Nanobody design against a Terasakiella anti-sigma factor antagonist

The starting design is a nanobody that sits against strands and the C-terminal end of an anti-sigma factor antagonist from Terasakiella, possibly a single domain of that protein. All structures here are modelled, and every verdict on binding is computed rather than measured.

Target: MDISVREQGDECIVYISGKISFLDHDLFKEMIENMASSKAKTCILDLFDCTQLDSAGLGFFMHAHESFKQHEIELHVRNAHDHVERLLNIARFKDFMSINQLPAEEHLKHF

Starting design: QVQLVESGGGLVQAGGSLRLSCAASGRPVGDYDVGWFRQAPGKERDIVAAIMRGEDKGYYADSVKGRFTISRDNAKNTVYLQMNSLKPEDTAVYYCNAKRQDARTGILDDSWGQGTQVTVSS

Backbone model:
Amino acid sequence: MDISVREQGDECIVYISGKISFLDHDLFKEMIENMASSKAKTCILDLFDCTQLDSAGLGFFMHAHESFKQHEIELHVRNAHDHVERLLNIARFKDFMSINQLPAEEHLKHF
Amino acid sequence: QVQLVESGGGLVQAGGSLRLSCAASGRPVGDYDVGWFRQAPGKERDIVAAIMRGEDKGYYADSVKGRFTISRDNAKNTVYLQMNSLKPEDTAVYYCNAKRQDARTGILDDSWGQGTQVTVSS
């Protein structure tokens, strides 16, 4: 997994590429901790270049949800596709976070 | 980097229509988030519509909803803005912008065209 962050005011876009697996625990946890200690009010996970997600990766997304909720950070996932989108849907992650459902005004704001 | 060229601007009467084109070269336009912006004299450049990579759905500012439609043709490597029911307030230079951030390197490709003038007369 590779990760980079683009900050725009109180909003952050996190670009993820490759496979999210158990090997990425420390990197994903560091991203969550950095976001939680920041001034961000919105975190967008961009999964366009993300090709695979396993069960450990689902756990990372749930940890992000719980941490960001505690710190009043809105969590949105965009560009989830194919296997990754299907797995998030099967696991019912739409019950916890926005998945490919960012409102139109927020898409333009975070452009 | 992707190179962008806008076309299709011009002078049109209120209530009229124009279709703007944003022709991309150097990379597939489908790899990018693409937005249409406009800048009227003395004003800031404002986004009016966007189409995200991996999606066919357009997103619109409230001022243009129901009148403008953004679309992408990957075979022609071009993004379009169909503008209907034009108003004098739509008069501006229209720019396309393509954004892609490489997650591995952190390098942002943030490419702009030179713009195309749209003038709507009353």

Numbering is sequential along each chain, not by an antibody scheme. The binder's Asp33, Phe37, Ile47, Ala50, Met52 and Lys99 surround the target's last residue, Phe111, while binder Tyr59 rests on the helix just before it. Binder Arg53 and Arg100 face an acidic patch formed by target Asp46 and Asp49, and CDR3 lies along the target's N-terminal strands. Each variant is made from the template, the best design so far, and compared with it.

Variant 1. D102S changes a CDR3 aspartate that only grazes target Ser4. The variant scores above the starting design and becomes the template. Binder Ser102 makes a backbone hydrogen bond to Ser4, and neighbouring Ala103 gains a backbone-to-backbone bond with target Ile3. The smaller, neutral side chain probably lets the loop settle against the strand.

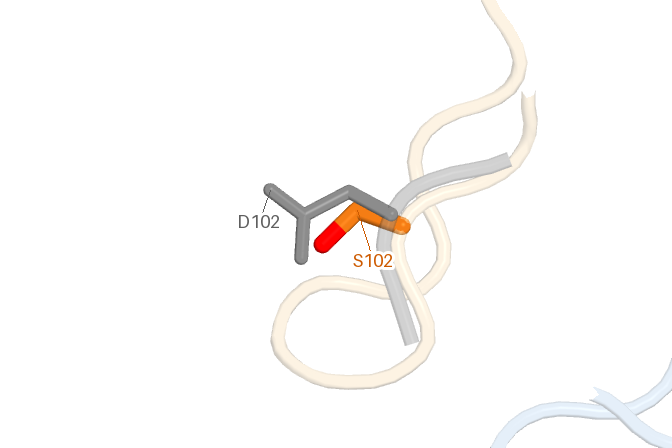
D102S with no target residue near enough to draw, in close-ups that show old side chains gray, new ones orange and target residues blue. These views use one predicted model apiece and draw its polar contacts as dashes; the text goes by what most predictions agree on, which may be fewer bonds.

Variant 2. R53Y and G54D alter adjacent CDR2 positions. Arg53 forms a salt bridge with target Asp46 and lies against Phe48, which Gly54 just brushes. Predicted binding is much weaker, and no reliable pose emerges. Removing a positive charge and adding a negative one beside an acidic patch is a plausible cause, though the two effects are not separated.

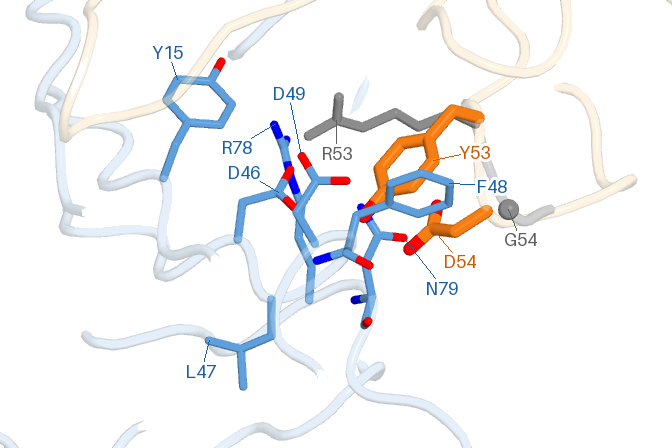
R53Y and G54D laid onto the template's pose, near target Asp46, Phe48 and Asp49.

Variant 3. Y59A and K99G shorten two binder side chains. Tyr59 covers target Ala104, His107 and Leu108 and hydrogen bonds to His107, while Lys99 leans on Phe111. This variant scores far below the template, with its placement uncertain. Both mutations strip away surface around the target's C-terminal end, and either could be responsible.

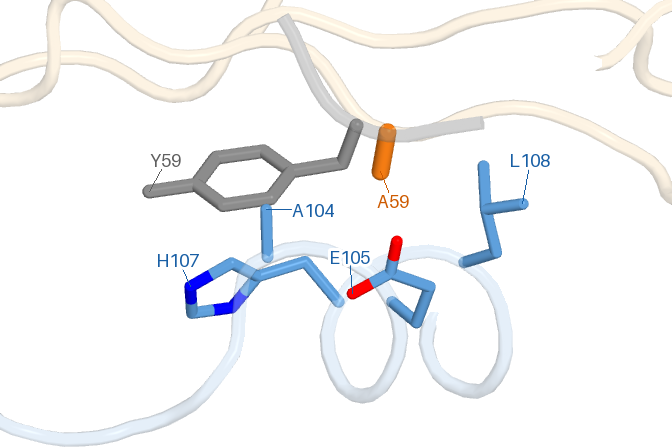
Y59A beside target Ala104, Glu105, His107 and Leu108.

Variant 4. G54I puts a branched side chain on the CDR2 glycine at the edge of target Phe48. The result is expected to be a much weaker binder, and the model cannot place it with confidence. The loop may need glycine's backbone freedom, or there may be no room for a side chain.

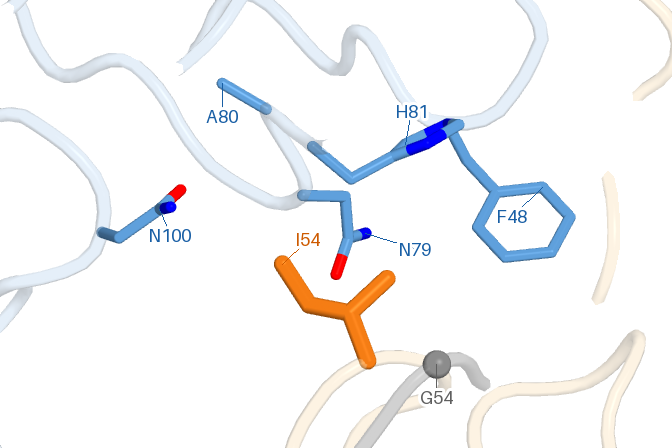
G54I near target Phe48, Asn79 and His81.

Variant 5. D31E in CDR1 and K57I in CDR2 replace residues with no lasting target contact. The variant is predicted to bind far better, and both mutations are carried forward. Glu31 reaches target Phe48, whereas Ile57 still has no steady partner. Binder Arg53 recovers a salt bridge to target Asp49, seen in the starting design, and adds a backbone hydrogen bond to Asn79. Glutamate's extra length may help, but neither mutation is tested alone.

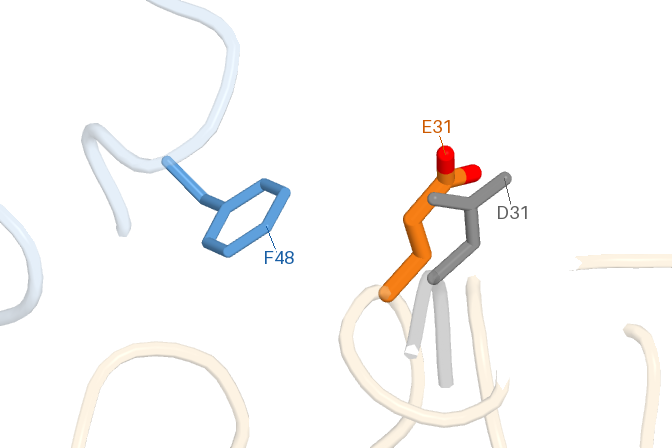
D31E next to target Phe48.

Variant 6. E55D shortens a CDR2 glutamate that lightly touches target Asn79 and His107. It scores far below the template. Asp55 holds no steady contact, and although binder Ala103 now meets target Ile3, the hydrogen bonds from binder Arg53 to Asn79 and from Gln101 to the target's Val5 backbone disappear. The pose seems to shift, for reasons such light contacts do not explain.

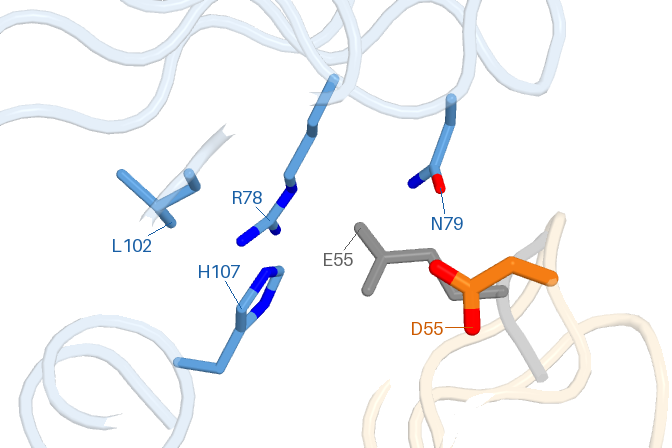
E55D with target Arg78, Asn79, Leu102 and His107.

Variant 7. D33P and G54Q arrive together. In CDR1, Asp33 pairs with target Arg78 and touches Phe111, while Gly54 skims Phe48 and Asn79. Predicted binding is far weaker, with no dependable pose. Proline cannot keep the salt bridge, and glutamine may disturb position 54 as isoleucine appears to, so the cause could be either or both.

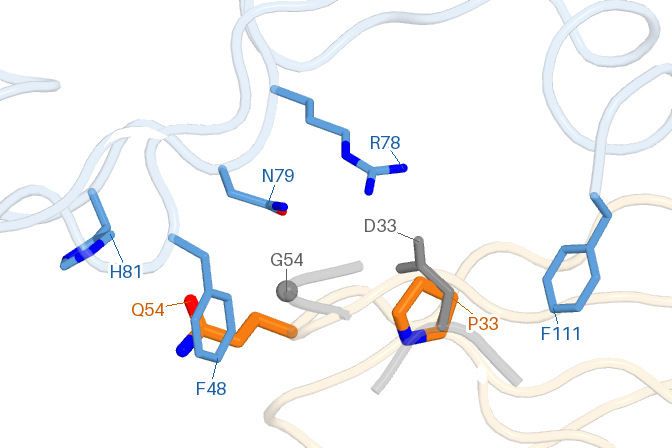
D33P and G54Q laid onto the template's pose, near target Phe48, Arg78 and Phe111.

Variant 8. M52Y replaces the CDR2 methionine lying against target His107 and Phe111. The variant is expected to be a stronger binder and takes over as the template. Tyr52 keeps the Phe111 contact and hydrogen bonds to the backbone of His107. Binder Tyr59 picks up target Leu102, giving up Ala104 and its own hydrogen bond to His107. Tyrosine probably suits the site by offering both a ring for packing and a hydroxyl for the helix backbone.

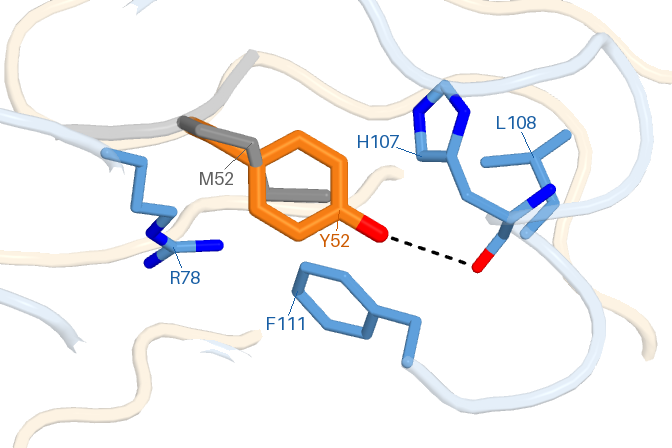
M52Y among target Arg78, His107, Leu108 and Phe111.

Variant 9. P28T changes a CDR1 proline that has no regular contact with the target. The variant is predicted to bind much worse. Thr28 makes no steady contact either, but binder Glu31 leaves target Phe48 and binder Tyr59 leaves Leu102. Any effect is presumably indirect, perhaps through the shape of the loop.

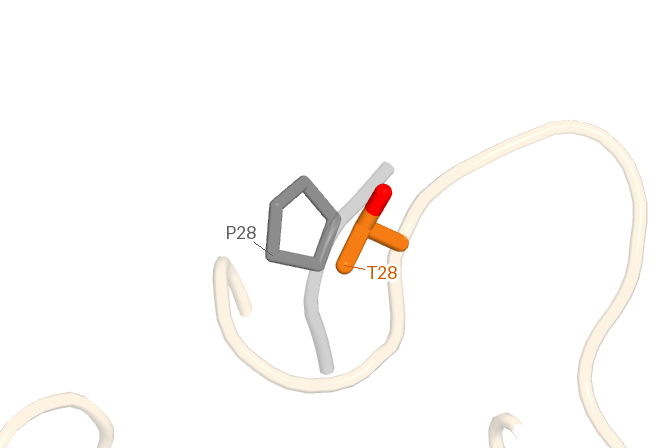
P28T, with no target residue close enough to be drawn.

Variant 10. G106E adds an acidic side chain to a CDR3 glycine that sits at the fringe of target Ser4. It scores far below the template and yields no trustworthy pose. Glutamate may crowd the strand or hinder a bend that glycine allows.

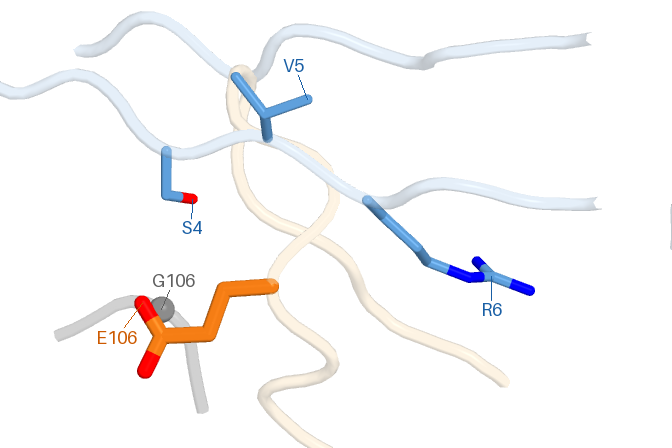
G106E laid onto the template's pose, beside target Ser4, Val5 and Arg6.

Variant 11. L108V trims the binder's own Leu108, in CDR3, which rests against target Arg6. Predicted binding is much weaker, and the docking is uncertain. Valine may be too short to reach the arginine, or its branching next to the backbone may reshape the loop.

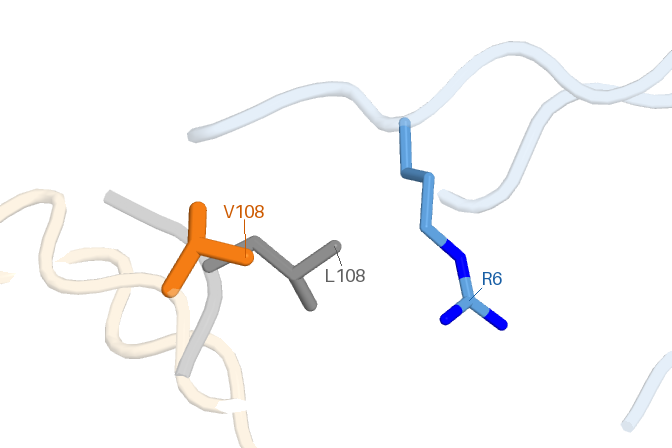
The binder's L108V mutation beside target Arg6.

Variant 12. S102A removes the hydroxyl from the CDR3 serine whose backbone bonds to target Ser4. A much weaker binder is expected, with no settled pose. Alanine could make the same backbone bond, so the contacts do not explain this. Since aspartate and serine both support a pose, a polar side chain may help shape the loop.

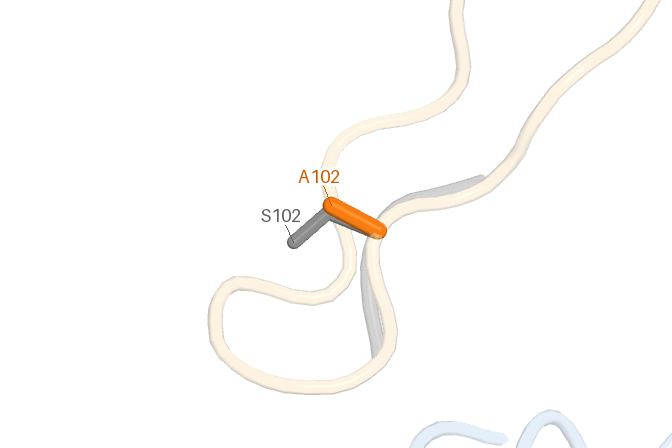
S102A, with no target residue within drawing distance.

Variant 13. R53G deletes the CDR2 side chain that bridges to target Asp46 and Asp49 and lies on Phe48, close to the like-charged Arg78. The variant scores far below the template and cannot be placed reliably. This time position 53 changes alone, suggesting that arginine's charge pairing and packing outweigh any repulsion from Arg78.

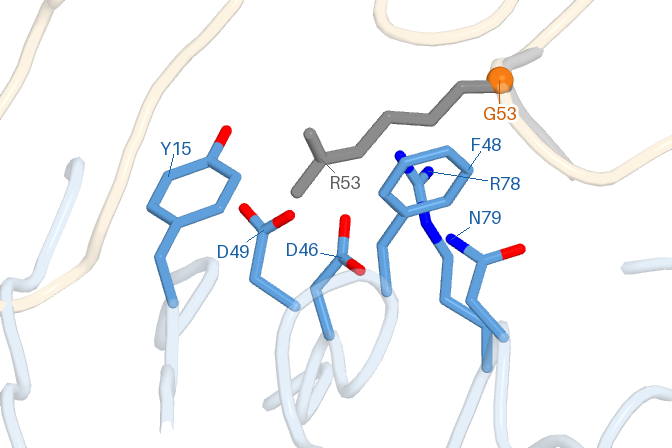
R53G laid onto the template's pose, with target Asp46, Phe48, Asp49 and Arg78.

Variant 14. A103M enlarges a CDR3 alanine tucked against target Asp2, Tyr15, Ile16 and Ser17, with its backbone bonded to that of Ile3. It is predicted to bind far worse, and no convincing pose remains. Methionine probably overfills the space and pushes the two backbones apart.

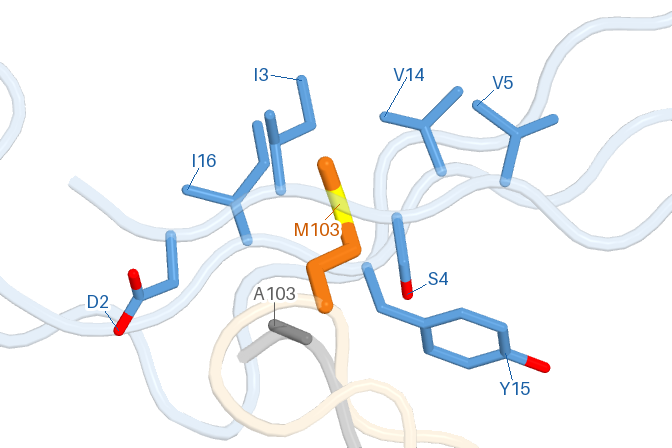
A103M laid onto the template's pose, among target Asp2, Ile3, Tyr15 and Ile16.

Variant 15. D33S neutralises the CDR1 aspartate that pairs with target Arg78 and borders Phe111. Predicted binding is far weaker, and the pose is left in doubt. Serine is polar but uncharged, so the likely cause is the missing salt bridge, which proline also cannot form.

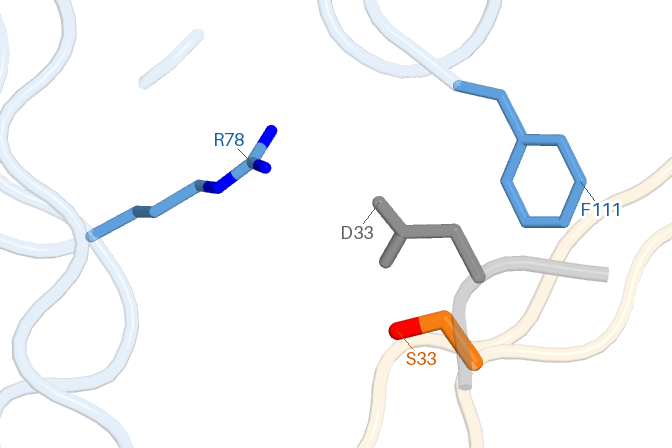
D33S near target Arg78 and Phe111.

Variant 16. P28T and E55D are combined. Binder Pro28 has no steady target contact, and Glu55 now lies against target Leu102. The variant scores about level with the template, which is retained. Thr28 stays out of contact and Asp55 only grazes Leu102. Each mutation alone scored far below its template, E55D before Tyr52 was present, and the contacts do not explain why the pair is tolerated. Neither Pro28 nor Glu55 can therefore be called essential.

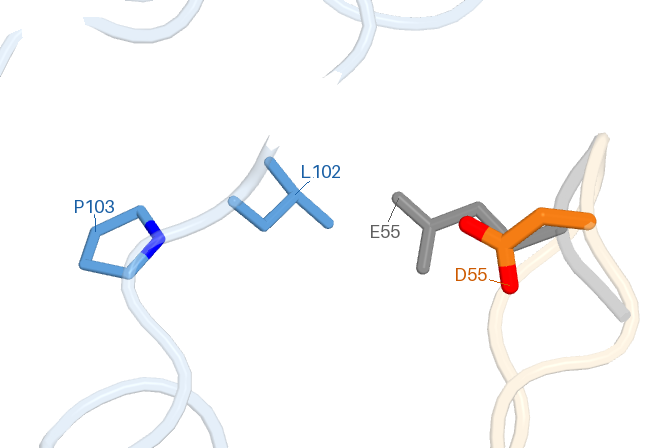
E55D beside target Leu102 and Pro103.

The best design overall is variant 8, which carries D31E, M52Y, K57I and D102S. It is predicted to bind far better than the starting design, and its modelled interface is confident.

Final design: QVQLVESGGGLVQAGGSLRLSCAASGRPVGEYDVGWFRQAPGKERDIVAAIYRGEDIGYYADSVKGRFTISRDNAKNTVYLQMNSLKPEDTAVYYCNAKRQSARTGILDDSWGQGTQVTVSS

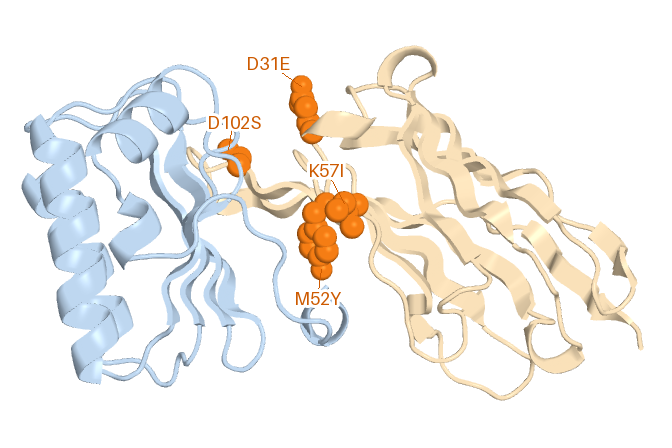
The final complex, with the target pale blue, the binder pale orange and the side chains that differ from the start as orange spheres.

At the target's C-terminal end, the predictions favor a largely hydrophobic cradle for Phe111, including binder Phe37, Ile47 and Ala50, which are never varied, and a tyrosine at 52 that also bonds to the His107 backbone. Binder Tyr59 and Ile57 cover target Leu102, although neither is tested alone. Nearby, the predictions favor matched charges: aspartate at binder position 33 for target Arg78, and arginine at 53 for Asp46 and Asp49, with the untested Arg100 also pairing with Asp49. Glu31 and Ile57 are best kept together.

Along the target's N-terminal strands, the predictions favor a close-fitting CDR3 that makes backbone hydrogen bonds, with a small polar serine at 102, alanine at 103 and leucine at 108 against target Arg6. They argue against adding side chains at binder Gly54 or Gly106, adding bulk at Ala103, removing the charge at 33 or 53, and cutting back Tyr59 and Lys99 together.